# Mutating a helical minibinder against a bacterial glyoxalase-like protein

The starting design is a 73-residue minibinder that lays its first two helices across strands, loops and a helical patch of its target, a bacterial Glyoxalase/Bleomycin resistance-like N-terminal domain-containing protein.

Target sequence: MQYNREIYVNLPVADLDRSITFFKALGFEFNEDFTDDKCACLIIGEKSYVMLLPPSIYGGFIPGKSIADAAVTSEVLVAVSTPSREAVDTMIADAIAAGGSEYRETADHGWAYYRAFQDLDDHIWEAMAIDESLLPAEMKEKGS

Starting binder sequence: NKGLLEYVFGMAVYLKSSHFLKMASKYGKKHYPEMSDSDKEKFDELVKLLEKGDEKNDERIIELLRELIKGVD

The predicted pose of the binder on its target:
């Protein structure tokens, strides 16, 4: 089996406090030991983090490059799983209520359900749910 | 959470950022009571150097943090 890596994705954000408030409204948590006025450690999962950084700090990691303008270009789309289609719908509603926007049409395959939003810096996030009980018979392999 | 501590320390070294060195050091503060006497002496020196804010001490600060991070399980 492959080595079980941790992932740390860096995203530039214009206003850390604003972004912290936004993602908390969606039900995410932050690692308080590594969150302050210069960075925020957004917890995606046990070994999965997004580091939110002011542009000046993010820029320090990309010498010779400009930060992409997420309002008009896309370089990354972050997909996160949720426990149910209801959780997907709640996250999208909470994102809109917190000042984000819905992005793209809902993709509903019965057994797989996807919706997307843009956060306050126009980064695209996809929330997804898989209902294994509705998987087509051909795909039921290996499950337990 | 050693992986995250190591990542933040790496950020601090790469960016030459006293802020992220301080952040890594604040994590160590939570574990001070459990440190050996030797590690407590290193941590006490680290805090003193960080409070001074003198760039000349950056190499020593990095060395102390590297040693203290090794001791995090």
């Amino acid at each position: 089996m492959q080595y079980n890596r941790e992932i740390y994705v860096n995203l530039p954000v214009a206003d850390l406090d604003r972004s912290i408030t936004f993602f908390k409204a969606l039900g995410f948590e932050f690692n308080e030991d590594f969150t302050d006025d210069k960075c925020a450690c957004l917890i995606i999962g046990e070994k999965s983090y997004v580091m939110l950084l002011p542009p000046s700090i993010y820029g320090g990691f990309i010498p010779g490059k400009s930060i992409a303008d997420a309002a008009v270009t896309s370089e990354v789309l972050v997909a996160v799983s949720t426990p149910s289609r209801e959780a997907v719908d709640t996250m999208i509603a909470d994102a809109i209520a917190a000042g984000g926007s819905e992005y793209r049409e809902t993709a509903d395959h019965g057994w797989a359900y996807y919706r997307a939003f843009q956060d306050l810096d126009d980064h695209i996030w996809e929330a997804m749910a898989i209902d294994e009980s509705l998987l087509p018979a051909e795909m039921k392999e290996k499950g337990s | 959470n050693k992986g995250l501590l190591e990542y933040v320390f790496g950020m601090a070294v790469y960016l030459k950022s006293s802020h992220f060195l301080k952040m890594a050091s604040k994590y160590g503060k939570k574990h001070y009571p459990e440190m050996s006497d030797s590690d407590k002496e290193k941590f006490d020196e680290l805090v003193k150097l960080l409070e001074k804010g003198d760039e000349k001490n950056d190499e020593r600060i990095i060395e102390l943090l590297r040693e203290l991070i090794k001791g995090v399980d």

On binder helix 1, Leu4 nestles among the target's Tyr8, Asn31, Phe34, Cys41 and Tyr49, while Met11, Tyr14 and Leu15 gather around target Phe61. Helix 2 follows the target loop from Asp33 to Cys39, presenting His19, Phe20, Met23, Tyr27 and Lys30. Both helices touch target Phe34.

All structures and outcomes here are computed, and none has been confirmed by experiment. Each mutant is made from the running best, initially the starting design, and compared with it.

## Around target Phe34

Is the L4I/M11L/M23Y mutant a better binder than the starting design? No, it is predicted to be a far poorer one.

Binder Leu4 and Met23 originally meet target Phe34 from different helices, and Met11 rests on target Phe61. The mutant cannot be placed reliably, so its contacts are unknown. Isoleucine branches closer to the backbone than leucine, and leucine and tyrosine are less pliable than methionine, so any of these mutations could spoil the fit.

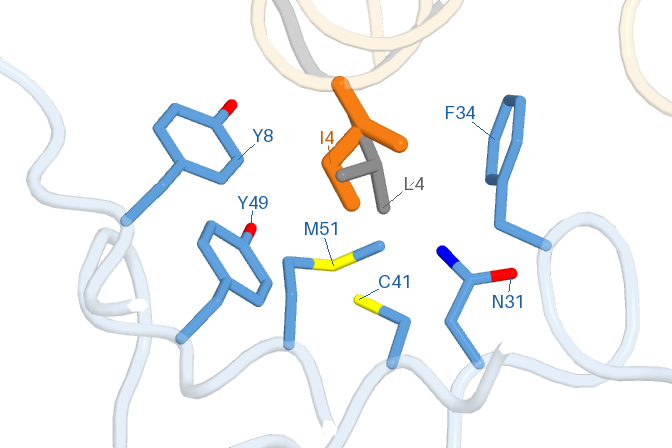
L4I is shown with the old side chain in gray, the new one in orange and target residues, including Tyr8, Phe34 and Tyr49, in blue. Here and below, any dashes link polar atoms that lie close in one sampled model; only those that persist from model to model count as bonds in the text.

What happens to binding with L4M/L15I/Y27F? Predicted binding decreases, and the starting design stays.

Besides replacing Leu4, this reshapes binder Leu15, which lies against target Gly60 and Phe61, and removes the hydroxyl from binder Tyr27, beside target Asp33 and Phe34. No dependable arrangement emerges for the mutant. All the new side chains are hydrophobic, which suggests that greasiness alone is not enough.

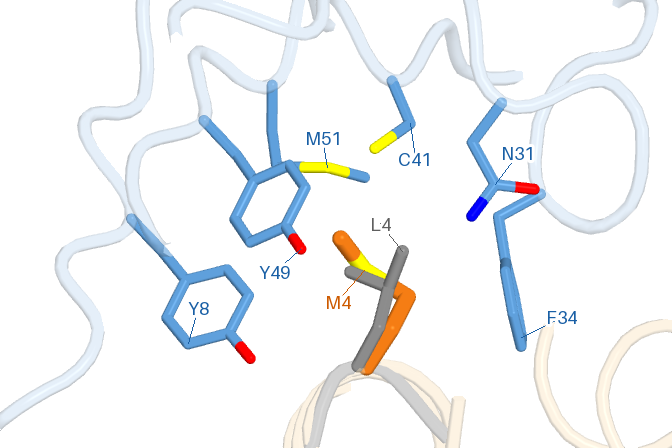
L4M is shown among target Tyr8, Asn31, Phe34, Cys41, Tyr49 and Met51.

Would A24L count as an affinity-maturing mutation? Yes, predicted affinity rises by a large margin, and this mutant becomes the running best.

Ala24 on binder helix 2 has no lasting contact with the target, whereas leucine just reaches target Phe34. Elsewhere, binder Leu4 gains a backbone hydrogen bond to target Tyr8, and binder Lys30 stops pressing against target Asp33 but keeps their salt bridge. So light a touch hardly explains the gain; the leucine may also help seat the helices.

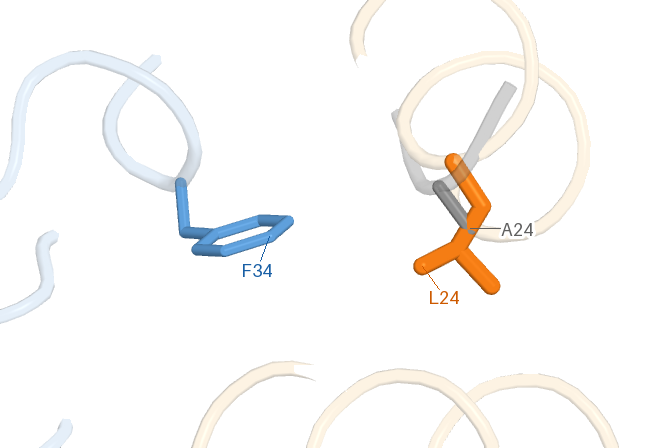
A24L is shown beside target Phe34.

## Helix 2 and its neighbors on helix 1

What is the call on H31R: keep, cut or indifferent? Indifferent, since modelled binding is flat.

Neither histidine nor the longer, positively charged arginine holds a target contact from this spot on helix 2. The running best keeps His31.

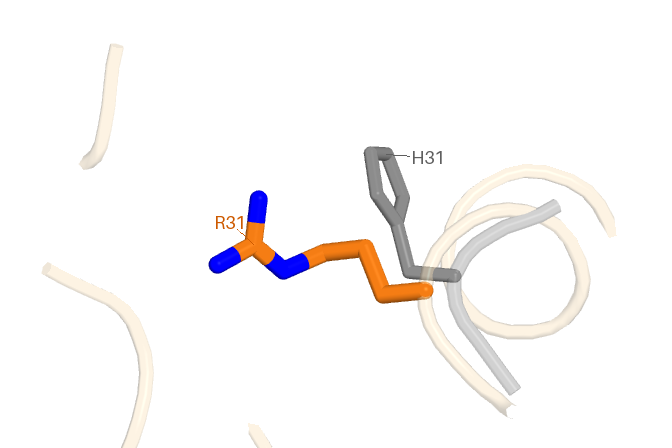
H31R is shown, with no target residue near enough to draw.

Does H19E make binding tighter, looser or the same? Looser, according to the prediction.

Binder His19 hydrogen bonds to target Asp36 and leans on target Lys38. Glutamate still touches the lysine but loses the hydrogen bond, plausibly because a carboxylate has no hydrogen to donate and repels the aspartate. A new contact between binder Met11 and target Leu53 does not make up the difference.

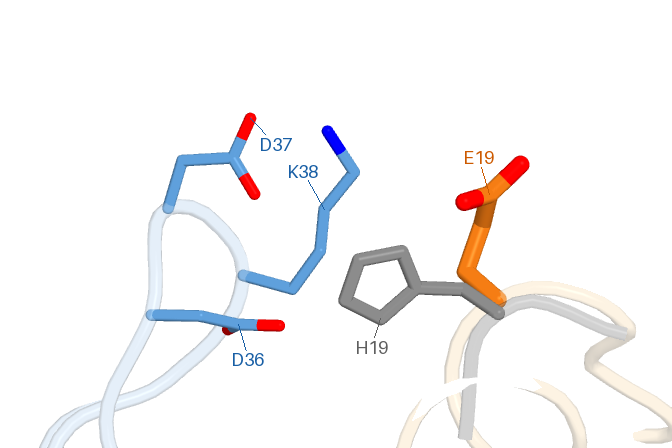
H19E is shown beside target Asp36, Asp37 and Lys38.

Which binds more strongly, V8P/L15F/H19E or the running best? The running best is predicted to be far stronger.

Before mutation, binder Val8 touches target Phe34, Leu15 touches target Gly60 and Phe61, and His19 bonds to target Asp36. Afterward, the binder's placement is uncertain. H19E is already costly alone, and proline, which lacks a backbone amide hydrogen, may add to the damage by disrupting helix 1. Its effect cannot be separated from that of the bulkier Phe15.

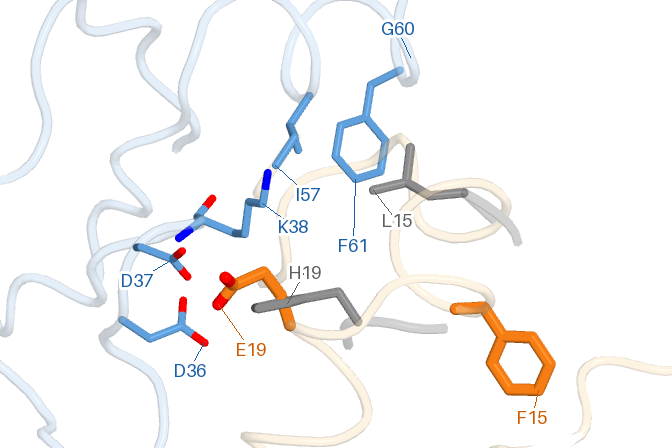
L15F and H19E are shown with the mutant laid onto the earlier design's pose, near target Asp36, Lys38, Gly60 and Phe61.

Is L15I/H19N/K30R an improvement on the running best? No, it is a much poorer binder in the prediction.

Binder Ile15 retains the contacts with target Gly60 and Phe61, and Arg30 preserves the salt bridge to target Asp33. Asn19 touches target Lys38 but makes no hydrogen bond to Asp36. Binder Phe20 also loses target Lys38, while Met11 gains target Leu53. The missing hydrogen bond is a reasonable suspect, though the other mutations may contribute.

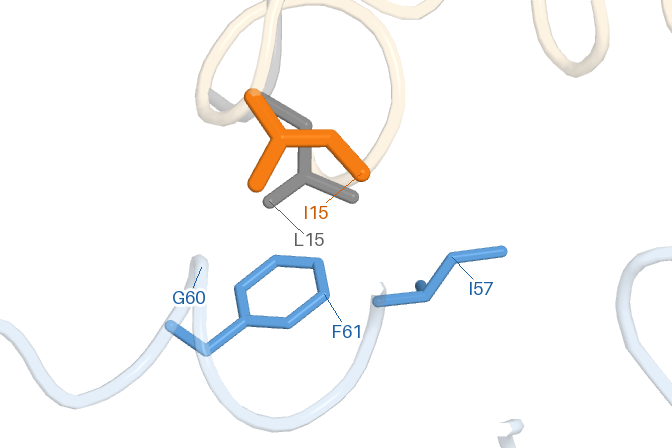
L15I is shown beside target Ile57, Gly60 and Phe61.

## From helix 4 to the face of helix 2

How does binding respond to G71N? It is expected to stay put.

Position 71 lies in helix 4, near the binder's C terminus. Neither glycine nor the polar asparagine engages the target there, and the mutation is not carried forward.

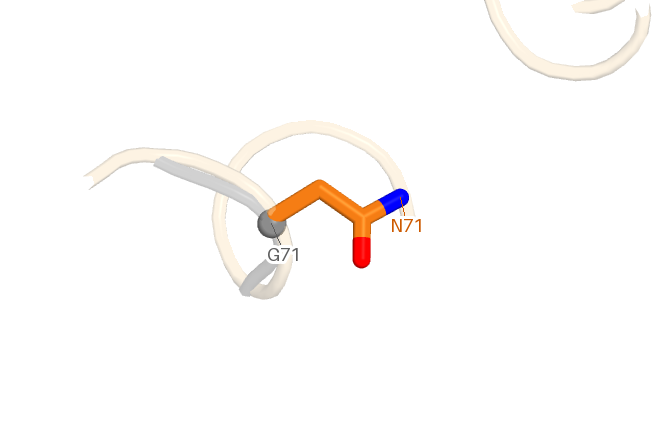
G71N is shown, with no target residue within drawing range.

Does R60K mature affinity? No, computed affinity stays flat.

This helix 4 mutation exchanges one positive side chain for another, and neither is in steady contact with the target. Arg60 stays.

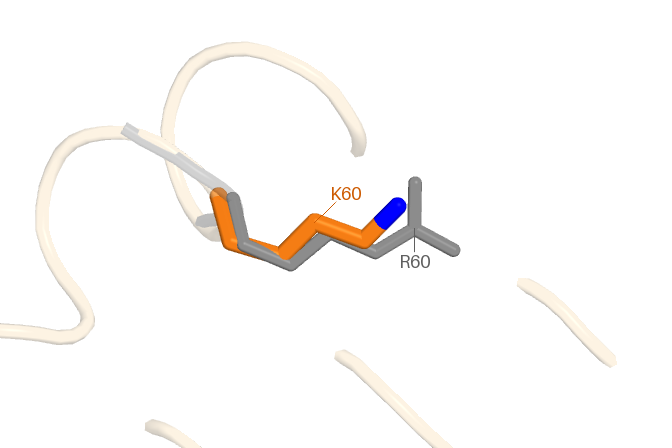
R60K is shown, with no target residue close enough to appear.

Is H19F one to keep, one to cut or a matter of indifference? Cut it, as predicted binding worsens sharply.

Phenylalanine lies against target Asp36 and Lys38, but its ring cannot reproduce histidine's hydrogen bond. Binder Phe20 loses target Lys38 and Met23 loses target Asp36, although Met11 again picks up target Leu53. Glutamate, asparagine and phenylalanine all forfeit the bond to Asp36, suggesting that this site needs a donor with histidine's reach and geometry.

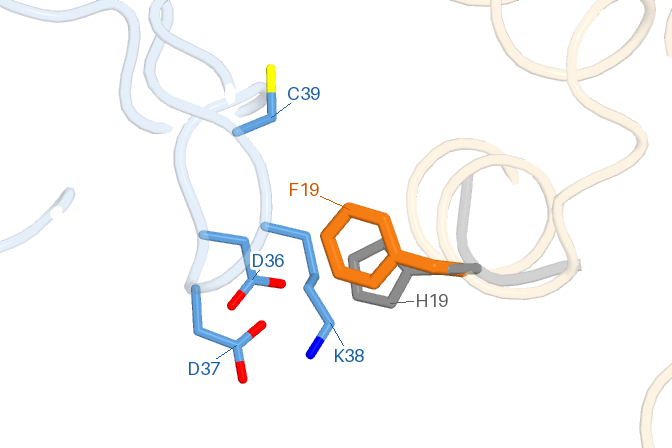
H19F is shown beside target Asp36, Asp37, Lys38 and Cys39.

## The N terminus and helices 1 to 3

What is the verdict on N1S/L5F/F20T: tighter, looser or the same? Far looser, as modelled.

In the running best, binder Asn1 grazes target Tyr49, Leu5 sits against target Phe34, and Phe20 spans target Lys38, Cys39 and Ile57. The mutant has no trustworthy docked position. Threonine may be too small to replace the ring at position 20, or Phe5 may crowd target Phe34, but no single cause is isolated.

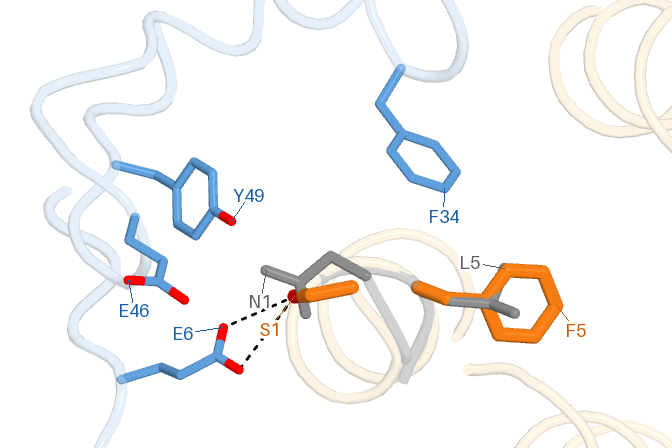
N1S and L5F are shown with target Glu6, Phe34, Glu46 and Tyr49.

How does E41K rank against the running best? The two look equivalent in predicted binding.

The mutation reverses a charge on binder helix 3, but neither side chain has a steady partner on the target. Glu41 is retained.

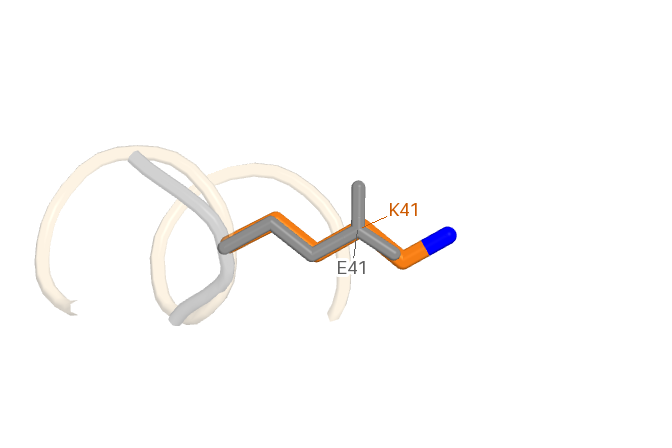
E41K is shown, with no target residue near enough to draw.

Is the L21F/S25A/H31R mutant a better binder than the running best? Yes, it is predicted to be better, and all three mutations join A24L in the new running best.

None of these helix 2 positions holds a target contact before or after. Binder Met11 gains target Leu53 and Phe20 loses target Lys38, but the same shifts occur in poorer mutants, so the contacts do not explain the gain. H31R alone is neutral, which points to the other mutations or to the combination. Alanine favors helices more than serine does, and phenylalanine might improve the binder's internal packing.

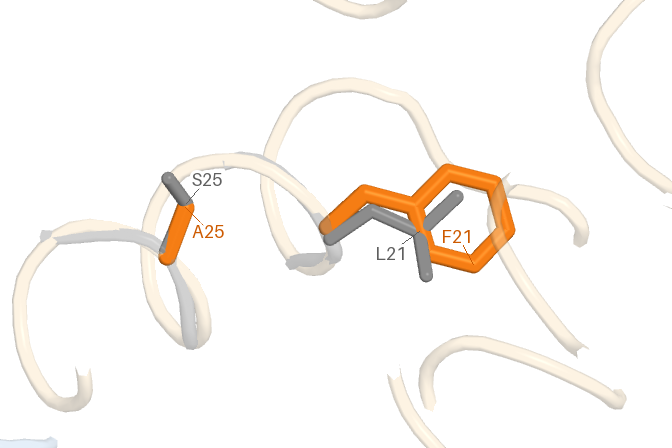
L21F and S25A are shown, with no target residue within drawing range.

What does introducing G28F/F43H/G71N do to binding? Predicted binding increases, making this mutant the running best.

Position 28 is on helix 2, 43 on helix 3 and 71 on helix 4, and neither the old nor the new residues engage the target. However, binder Arg31 now forms a salt bridge with target Asp33, alongside binder Lys30. Changes within the binder may position helix 2 so that the arginine can reach. G71N alone is neutral in an earlier design, while the effects of G28F and F43H cannot be told apart.

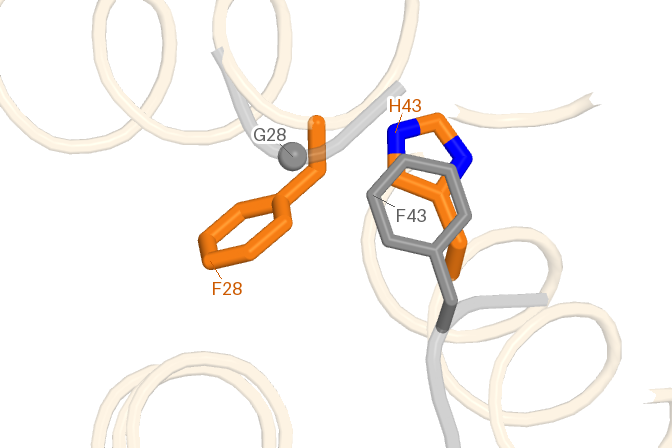
G28F and F43H are shown, with no target residue close enough to appear.

## Along the target loop from Asp33 to Cys39

Would F20E be an affinity-maturing change? No, it severely erodes predicted affinity.

Binder Phe20 covers target Cys39 and Ile57, whereas glutamate only brushes Ile57. The likely cost is twofold: a broad hydrophobic contact disappears, and a charge that prefers water arrives beside a nonpolar patch.

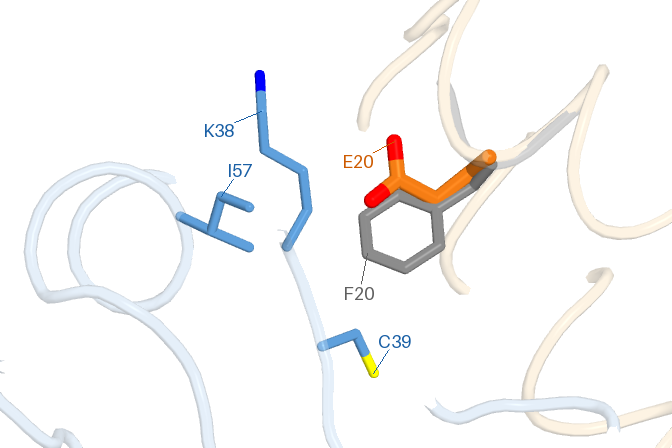
F20E is shown beside target Lys38, Cys39 and Ile57.

Should Y14L/H19N/F20A be kept, cut or treated with indifference? Cut, because computed binding is far worse.

Binder Leu14 still meets target Phe61, as the tyrosine does. Asn19 keeps target Lys38 but loses both the packing and the hydrogen bond with Asp36, and Ala20 reaches neither Cys39 nor Ile57 on the target. These losses agree with the single mutants at positions 19 and 20, though their shares here are unknown.

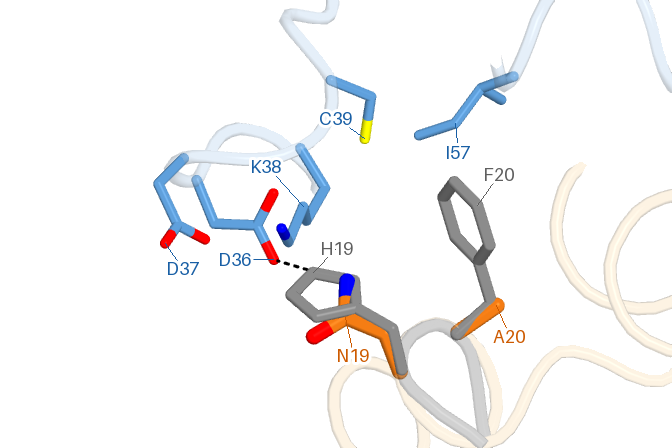
H19N and F20A are shown with target Asp36, Asp37, Lys38, Cys39 and Ile57.

Is binding tighter, looser or the same with G3M/M23F/Y27Q? It is predicted to be much looser.

Binder Gly3 makes a backbone hydrogen bond to target Tyr8, which methionine trades for packing against target Glu6 and Tyr8. At binder position 23, phenylalanine keeps target Phe34 and Asp36 and adds Asp33 and Thr35, but gives up Cys39. Binder Gln27 stays against target Asp33 and Phe34 and adds a hydrogen bond to the Asp33 backbone. Meanwhile, binder Leu4 loses target Tyr49, and Arg31 loses its salt bridge. The extra bulk at positions 3 and 23 may displace contacts worth more than those gained.

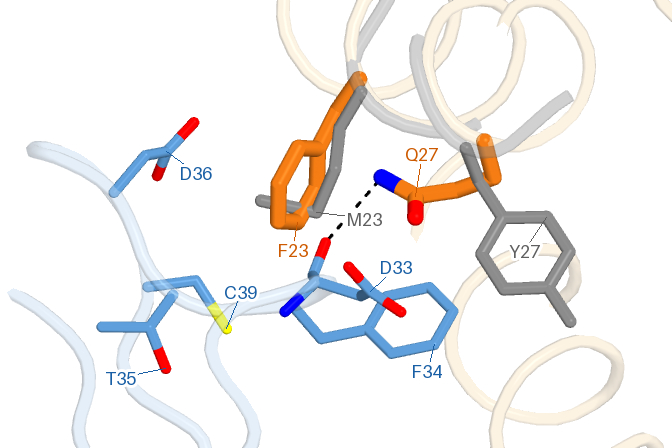
M23F and Y27Q are shown with target Asp33, Phe34, Thr35, Asp36 and Cys39.

## The whole interface

The best design overall carries L21F/A24L/S25A/G28F/H31R/F43H/G71N. It is predicted to bind far better than the starting design, and its interface is modelled with confidence.

Final binder sequence: NKGLLEYVFGMAVYLKSSHFFKMLAKYFKKRYPEMSDSDKEKHDELVKLLEKGDEKNDERIIELLRELIKNVD

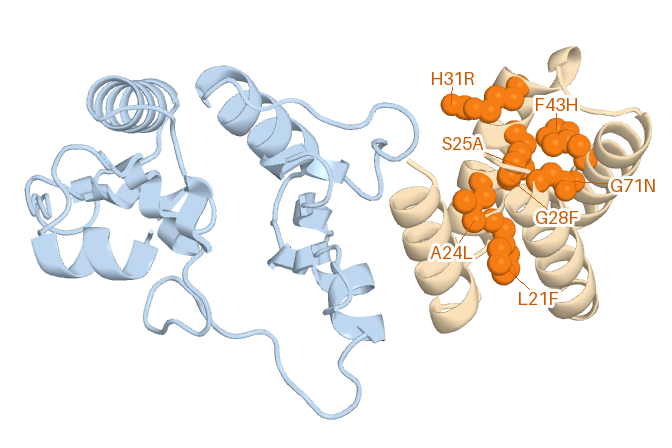
The final complex is shown with the target in pale blue, the binder in pale orange and the side chains that differ from the start as orange spheres.

The predictions favor a binder that surrounds target Phe34 with hydrophobic side chains, here Leu4, Leu5, Val8, Met23 and Tyr27, and covers target Phe61 with Met11, Tyr14 and Leu15. These positions change only in combinations, so their individual needs are uncertain. The clearest preferences are on helix 2: histidine at 19 to hydrogen bond with target Asp36, a large nonpolar side chain at 20 for target Cys39 and Ile57, and leucine over alanine at 24.

Polar contacts complete the favored interface. Binder Asn1 hydrogen bonds to target Glu46 and Tyr49, Gly3 and Leu4 to target Tyr8, and Tyr7 to target Asn10, while positive side chains at 30 and 31 pair with target Asp33.

The predictions argue against acidic residues at 19 or 20, a nonpolar ring at 19 and, more tentatively, proline in helix 1 or extra bulk at 3 and 23. They favor preserving the existing contact residues and refining their surroundings, since every mutation carried forward sits at a position that starts with no steady hold on the target.